Fitting a helical minibinder to an Enterococcus hirae protein

How does a small protein cover a surface where oily side chains lie among charged and polar ones? Burying hydrocarbon is generally favorable, but a polar group that loses its water needs a new partner, and every side chain must fit the space available. That is the problem at this mostly helical site on the toxin Cry1Ac domain D-VI-related protein from Enterococcus hirae.

The target sequence, possibly a single domain of the protein: MTVNAAQQVTVSDSTVRNAVEAVNNLFTDNTYTTLSPNTTTETIKEARTLILKAVGKCDIVHLSNLCKKAESLLLESTNSVDSAVLNAVEAVNNLFTDNT

The starting minibinder, 91 residues long: MTLEEEKERVLEETAEEIKEGVEKRFKPIFKEAKKMVKRIRKKAGMKGKLREIVTKIVMLVGEDIQFLTISRIYHKKKAIVEEEYRRRANQ

The predicted pose of the binder on its target:
Amino acid sequence: MTVNAAQQVTVSDSTVRNAVEAVNNLFTDNTYTTLSPNTTTETIKEARTLILKAVGKCDIVHLSNLCKKAESLLLESTNSVDSAVLNAVEAVNNLFTDNT
Amino acid sequence: MTLEEEKERVLEETAEEIKEGVEKRFKPIFKEAKKMVKRIRKKAGMKGKLREIVTKIVMLVGEDIQFLTISRIYHKKKAIVEEEYRRRANQ
């Protein structure tokens, strides 16, 4: 982790580092293609909490997208993605985007 | 306290205000989402552990949108705060 180049963001560096580490720990490596065996909905929620703390200190879009990828991989791991699951995902997504 | 330190404190307060406001606005939407997901699960006959994990994952979609909403609002406000403090530093 290379934080010296961002030394002008001083006190906030540990907050950003914690969020990056939590997101990286969701995956087996930095290709972000395979979930760590320890990854659960709770570890994904924890990573999002840390990302939220970093919102004032870095651009969170990339980190949030990695959490979305982890969610998709976790859902796929249930071997139960069918039309009802996809409809539920779409319905929730539409409810929030229509009201934001 | 310096202008830079004051700016950082204002930005942290701004981020917290935005988080609280967005969470309050999204609260009734989350309640509606829970009802919608429950109805879809029942129609599909989901049971047991599968029902619970799918519900948790689907509700995370709403949390993703909430966090992105906070980020978008914060970046707009941050630009305004930084311009104000740049003006003060140059006077």

All structures and binding effects described here are computed, and nothing has been measured. Each round mutates the binder and compares the result with the parent, the best design up to that point.

Round 1. Ile29, on the binder's first helix, rests against target Leu95, Phe96 and Asn99. What does p.Ile29Leu do?

Prediction: The variant ranks higher and becomes the parent. Leu29 keeps the same partners, and binder Ala33 now meets target Val92. Moving the side chain's branch away from the backbone may improve the fit, and leucine generally suits helices better.

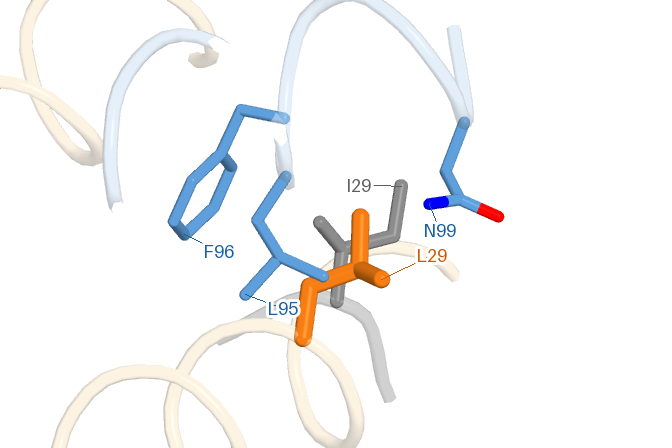
Close-up of p.Ile29Leu with target Leu95, Phe96 and Asn99, showing the old side chain in gray, the new one in orange and target residues in blue. Only one of the repeated predictions is pictured each time, with dashes for its possible hydrogen bonds; some don't hold up in repeat predictions, and the text doesn't count them.

Round 2. Binder Glu32 touches target Leu95. On the binder's second helix, Leu60 lies against target Thr41, Lys45 and Glu71, and Val61 against target Val92 and Asn93. How does p.Glu32Lys + p.Leu60Phe + p.Val61Glu fare?

Prediction: It ranks far lower, with no reliable placement on the target, and the parent stays. Burying a charge at 61 or crowding a ring into 60 could be responsible, but the round cannot separate the mutations.

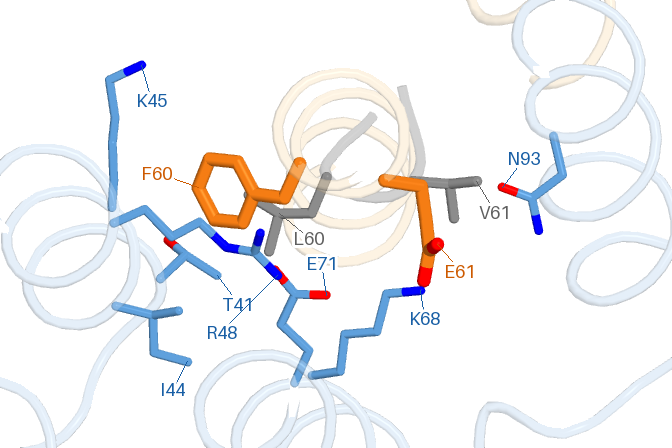
Mutations p.Leu60Phe + p.Val61Glu with target Thr41, Lys45, Glu71 and Asn93.

Round 3. Binder Phe30 contacts target Phe96, binder Met36 contacts target Ala91 and Leu95, and binder Thr69 grazes target Thr100. What follows from p.Phe30Lys + p.Met36Ile + p.Thr69Ala?

Prediction: The rank is about level, so the parent is kept. Lys30 still reaches target Phe96, Ile36 only brushes its partners, and Ala69 has no lasting contact. New packing on target Val55 and Val85 may offset losses that include binder Glu63's salt bridge to target Lys45.

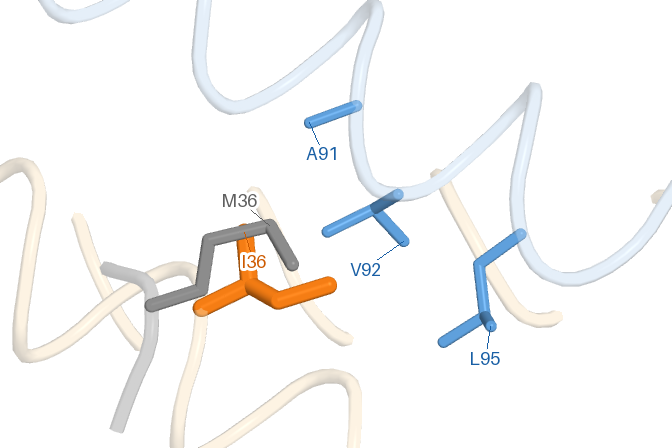
Mutation p.Met36Ile beside target Ala91, Val92 and Leu95.

Round 4. Phe67, on the binder's second helix, sits among target Ile51, Leu52, Ile60 and Ser64. What happens with p.Phe67Leu?

Prediction: Leucine ranks higher and is carried forward. It keeps the three hydrophobic partners and exchanges target Ser64 for Arg48. A smaller, branched side chain probably fits this aliphatic patch better than a flat ring.

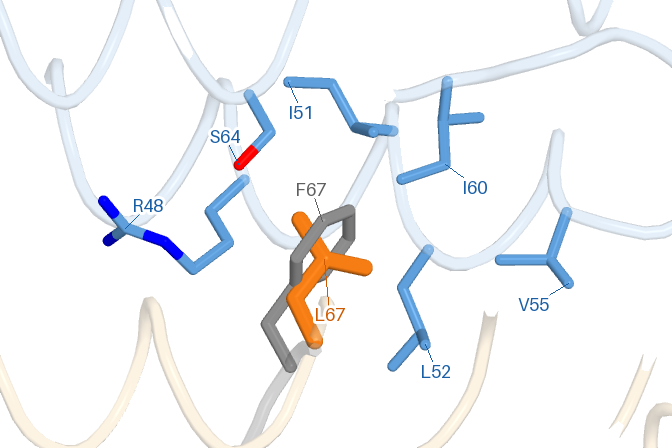
Mutation p.Phe67Leu among target Arg48, Ile51, Leu52, Ile60 and Ser64.

Round 5. Binder Ile65 leans on target Asn93 and Phe96. Does adding a ring through p.Ile65Phe matter?

Prediction: The rank hardly moves, and Ile65 stays. Phe65 additionally reaches target Thr97, while binder Glu63 stops packing against target Lys45, so gain and loss may cancel.

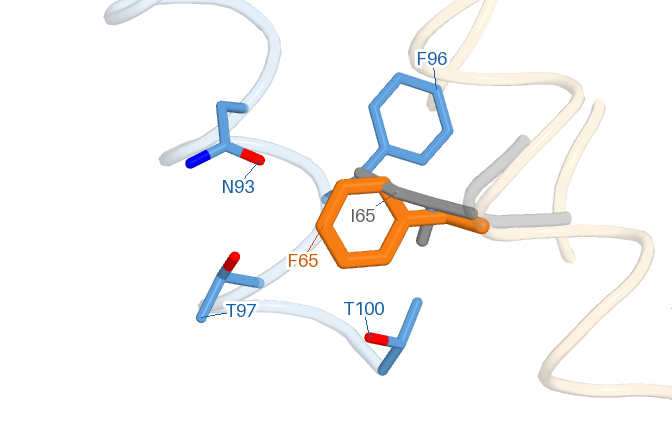
Mutation p.Ile65Phe near target Asn93, Phe96 and Thr97.

Round 6. Binder Val61 adjoins target Val92 and Asn93. Where does p.Val61Leu place the design?

Prediction: It lands about even with the parent, which is retained. Leu61 contacts target Val89 instead, and binder Glu63 again loses its packing on target Lys45. The extra carbon seems to relocate the contact without improving it.

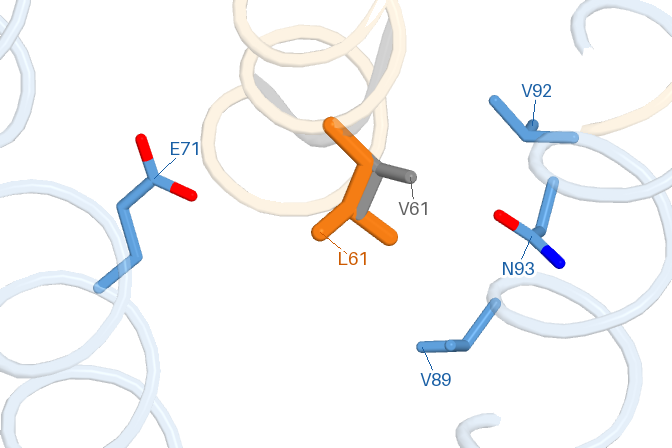
Mutation p.Val61Leu with target Val89, Val92 and Asn93.

Round 7. On the binder's first helix, Met36 spans target Ala91 and Leu95. What is the effect of p.Met36Leu?

Prediction: The ranking is essentially unchanged, and Met36 remains. Leu36 touches only target Ala91, suggesting that reaching target Leu95 from here contributes little.

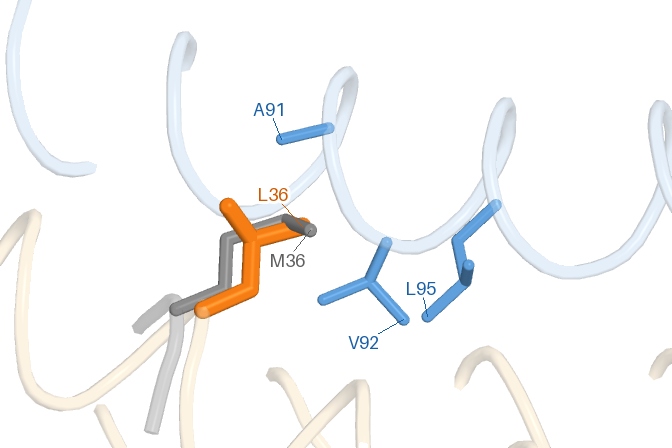
Mutation p.Met36Leu beside target Ala91, Val92 and Leu95.

Round 8. Binder Lys19 touches target Leu52, and binder Ile40 touches target Ala84 and Ala88. Binder Asp64 forms a salt bridge with target Arg48, contacts target Lys68 and lies near the like charge of target Glu71. What comes of p.Lys19Arg + p.Ile40Met + p.Asp64Lys?

Prediction: The design ranks far lower and is dropped. No dependable complex emerges. The charge reversal is a plausible cause, since Lys64 would face positive target Arg48 and Lys68, though the other mutations may contribute.

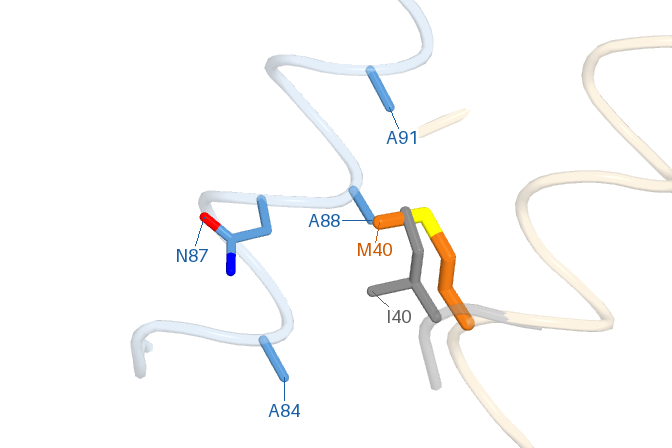
Mutation p.Ile40Met with target Ala84, Asn87, Ala88 and Ala91.

Round 9. Tyr74, further along the binder's second helix, covers Val55 and Gly56 in a target loop. How does p.Tyr74Gln compare?

Prediction: This single mutation ranks far lower and leaves the binder's position uncertain, so Tyr74 stays. Its broad ring probably shields the valine and the exposed glycine backbone in a way that flexible, polar glutamine cannot.

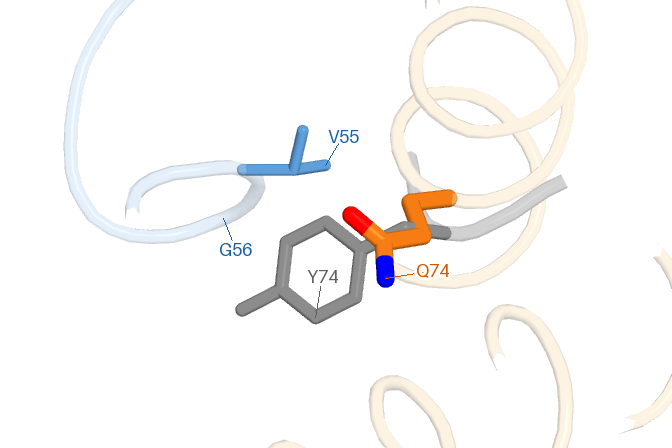
Mutation p.Tyr74Gln next to target Val55 and Gly56.

Round 10. Binder Glu32 lies along target Leu95. What does p.Glu32His change?

Prediction: The two designs rank about alike, and the parent stands. His32 keeps that contact, while binder Ala33 loses target Val92. The negative charge at 32 appears dispensable.

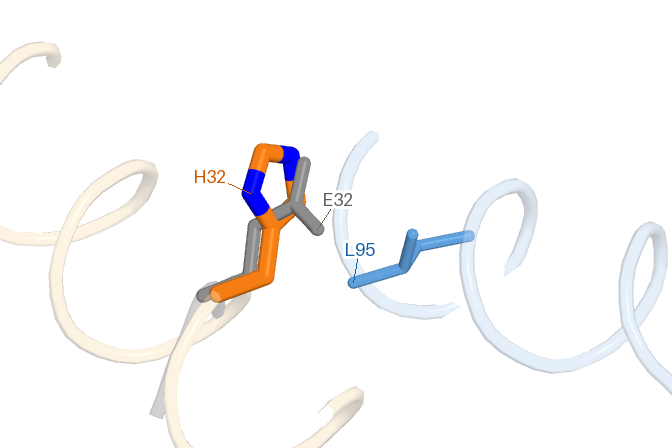
Mutation p.Glu32His beside target Leu95.

Round 11. Gly62, in the binder's second helix, makes only glancing contact with target Val92 and Phe96. What if p.Gly62Val gives it a side chain?

Prediction: The variant ranks far lower and is discarded. Val62 does pack against both residues, but binder Phe26, Leu29 and Phe30 lose target Thr100, Asn99 and Phe96, respectively. The added bulk likely wedges the first helix away from the target.

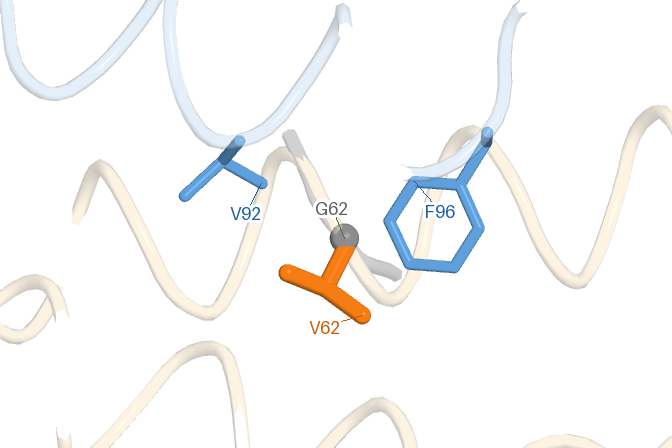
Mutation p.Gly62Val with target Val92 and Phe96.

Round 12. Binder Glu32 still touches target Leu95, and binder Leu60 now contacts target Thr41, Ile44 and Glu71. How does p.Glu32Lys + p.Leu60Gln rank?

Prediction: It ranks higher, and both mutations enter the parent. Lys32 keeps target Leu95. Gln60 hydrogen-bonds to the backbone of target Thr41 and to target Arg48, against which it also packs. Binder Ile57 gains target Thr41, while binder Glu63 loses packing on target Lys45. The hydrogen bonds may help, but neither mutation is isolated. Lys32 now looks an unlikely cause of the fall in round 2.

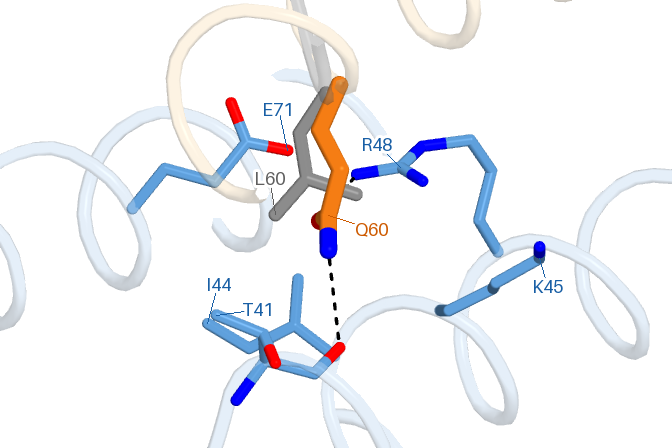
Mutation p.Leu60Gln among target Thr41, Ile44, Arg48 and Glu71.

Round 13. On the binder's first helix, Ala15 skims target Val55 and Arg41 has no consistent partner. Binder Gln60 holds its hydrogen bonds to target Thr41 and Arg48. What results from p.Ala15Phe + p.Arg41Leu + p.Gln60Leu?

Prediction: The trio ranks higher and is adopted. Phe15 covers target Leu52 and Val55, Leu41 meets target Val85, and Leu60 contacts target Thr41, Ile44, Lys45 and Glu71. Among other shifts, binder Val37 gains target Ala88. Added hydrophobic burial at both ends of the site may explain the rise, which does not show that leucine beats glutamine at 60.

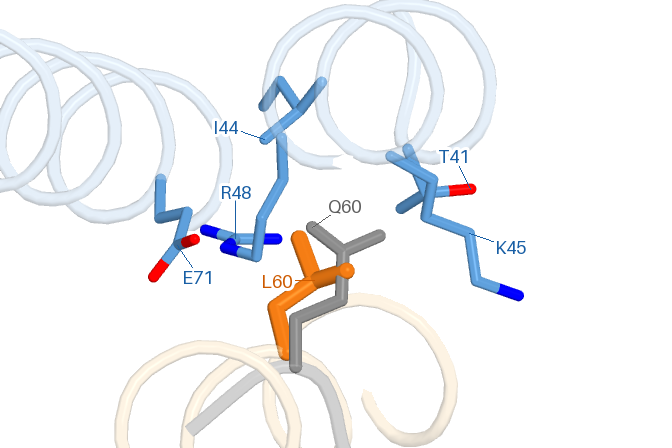
Mutation p.Gln60Leu among target Thr41, Ile44, Lys45 and Glu71.

Round 14. Binder Met36 touches target Ala91 and Leu95, binder Leu50 touches target Ser80, and binder Val61 touches target Val92 and Asn93. What about p.Met36Leu + p.Leu50Lys + p.Val61Gln?

Prediction: The result is roughly a tie, and none is kept. Leu36 retains only target Ala91, and Lys50 stays on target Ser80. Gln61 packs against target Val89 and hydrogen-bonds to its backbone, which may compensate for placing a polar group there.

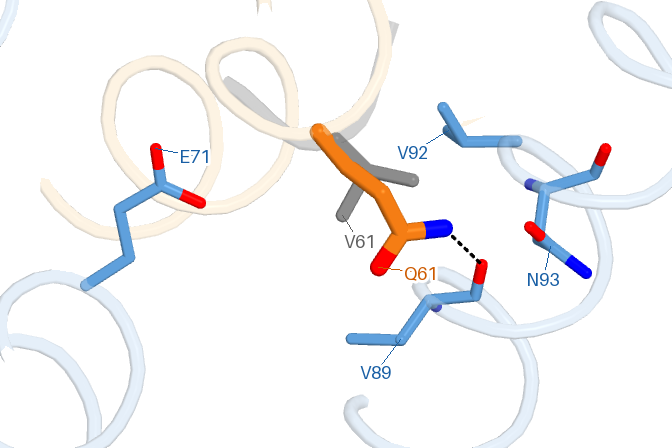
Mutation p.Val61Gln with target Val89, Val92 and Asn93.

Round 15. Along the binder's second helix, Lys56 contacts target Thr41, Thr69 grazes target Thr100, and His75 brushes target Val55 and Gly56. Where does p.Lys56Thr + p.Thr69Gln + p.His75Asn land?

Prediction: Ranking higher, it becomes the parent. Thr56 keeps target Thr41, Gln69 settles against target Thr100, and Asn75 just skims target Gly56. Glutamine's longer reach is a possible reason, but the contacts change little and the credit belongs to the set.

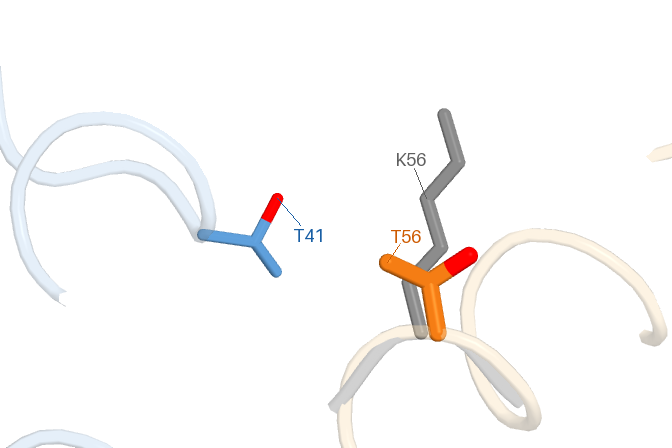
Mutation p.Lys56Thr beside target Thr41.

Round 16. Binder Lys32 rests on target Leu95, and binder Leu50 on Ser80 in a target loop. Does p.Lys32Val + p.Leu50Gln shift the rank?

Prediction: There is no clear shift, and the parent continues. Both contacts persist, Gln50 adds a hydrogen bond to target Ser80, and binder Ile65 gains target Thr97. The new bond may merely replace one with water.

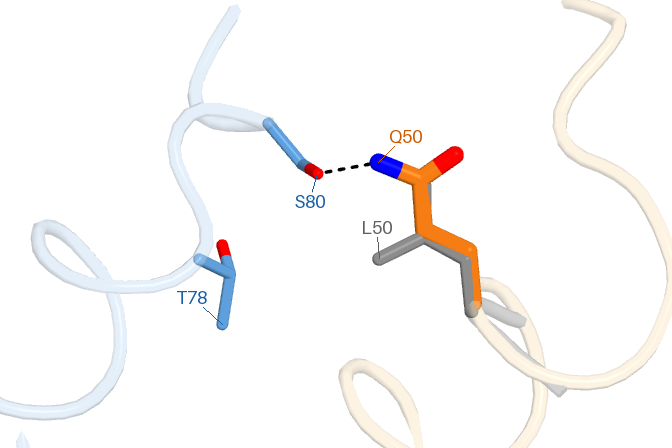
Mutation p.Leu50Gln near target Thr78 and Ser80.

Round 17. Binder Lys32 has target Leu95 as its partner. What does the large ring of p.Lys32Trp do?

Prediction: The rank holds about steady, so Lys32 stays. Trp32 touches the same leucine, and binder Val58 gains target Val92. Such tolerance suggests that position 32 has room to spare at the rim.

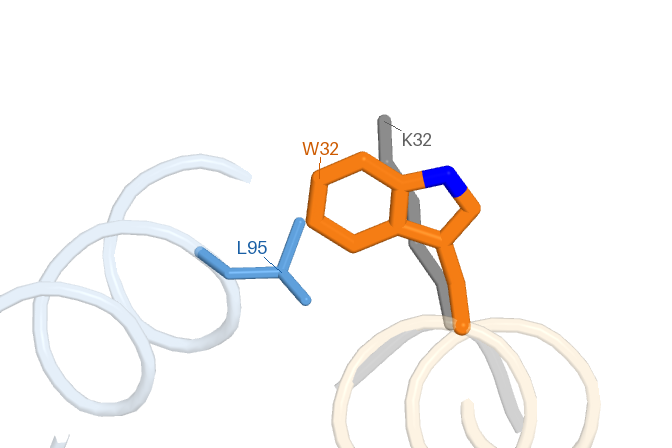
Mutation p.Lys32Trp beside target Leu95.

Round 18. Binder Leu67 sits among target Arg48, Ile51, Leu52 and Ile60. How does p.Leu67Phe fare in this parent?

Prediction: Phenylalanine ranks lower, and Leu67 is retained. The ring trades target Arg48 for Ser64. Binder Asp64 gains a hydrogen bond to that serine, but binder Glu63 loses its salt bridge to target Lys45, and binder Lys19 loses target Leu52. In agreement with round 4, the ring seems to fit less well, here apparently disturbing its neighbors.

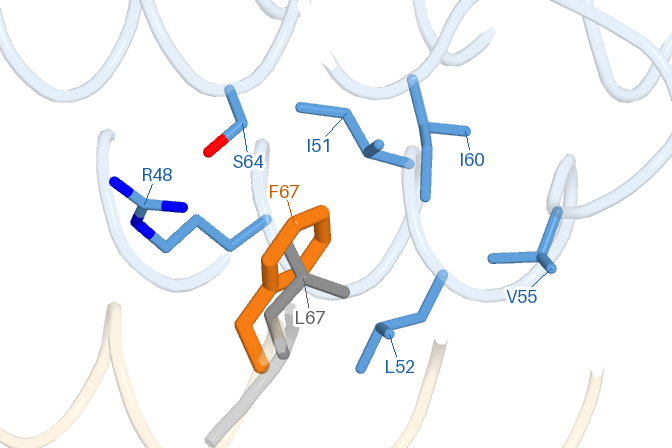
Mutation p.Leu67Phe among target Arg48, Ile51, Leu52, Ile60 and Ser64.

Round 19. Binder Phe30 contacts target Phe96, binder Met36 contacts target Ala91 and Leu95, and binder Gly62 lightly touches target Val92 and Phe96. What happens with p.Phe30Leu + p.Met36Trp + p.Gly62Trp?

Prediction: The combination ranks far lower and is set aside. Leu30 has no stable partner, Trp36 touches only target Ala91, and Trp62 presses on target Val92 and Phe96. Binder Ala33, Leu50 and Val58 lose contacts while others form elsewhere. Bulk at 62 probably displaces the binder, as round 11 suggests, although the other mutations may share the blame.

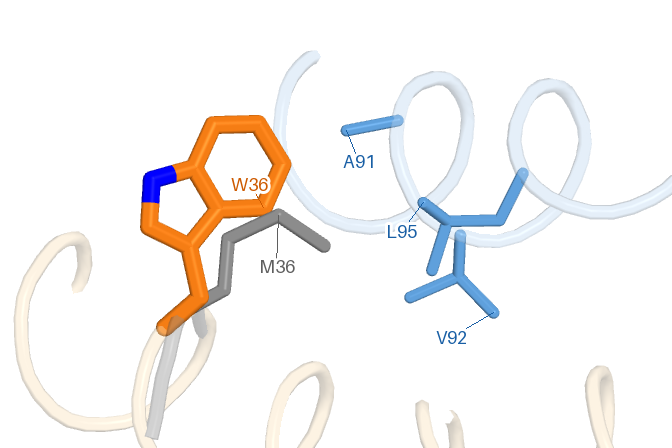
Mutation p.Met36Trp beside target Ala91, Val92 and Leu95.

The best design overall comes from round 15 and carries p.Ala15Phe + p.Ile29Leu + p.Glu32Lys + p.Arg41Leu + p.Lys56Thr + p.Phe67Leu + p.Thr69Gln + p.His75Asn. It ranks far higher than the start, and its interface is predicted with confidence.

Its sequence: MTLEEEKERVLEETFEEIKEGVEKRFKPLFKKAKKMVKRILKKAGMKGKLREIVTTIVMLVGEDIQLLQISRIYNKKKAIVEEEYRRRANQ

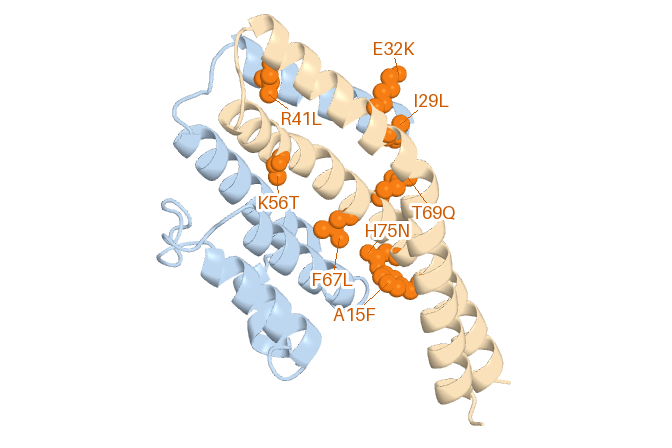
The whole final complex, with the target in pale blue, the binder in pale orange and side chains that differ from the start as orange spheres.

What does this target want from a binder? The predictions favor a long hydrophobic face built from two helices. Binder Phe26, Leu29, Phe30, Ala33 and Ile65 surround target Phe96, with leucine preferred over isoleucine at 29. Around target Leu52 and Val55, they favor leucine over phenylalanine at binder position 67 and a tyrosine ring at 74. Binder Phe15, Leu41 and Gln69 extend the contact surface, though each is supported only as part of a group.

In the modelled complex, acidic binder Glu63 and Asp64 complement the basic patch of target Lys45 and Arg48. Binder position 60 accommodates leucine or glutamine, and 61 accepts valine, leucine or glutamine. Positions 32, 36, 50 and 65 tolerate some substitution with little predicted benefit.

The predictions argue against adding bulk at binder Gly62 or trading the ring of Tyr74 for glutamine. On the less direct evidence of combined mutations, they also disfavor a positive charge at 64, a negative charge at 61 and a ring at 60. They favor side chains that fit the available room and leave the surrounding interface in place.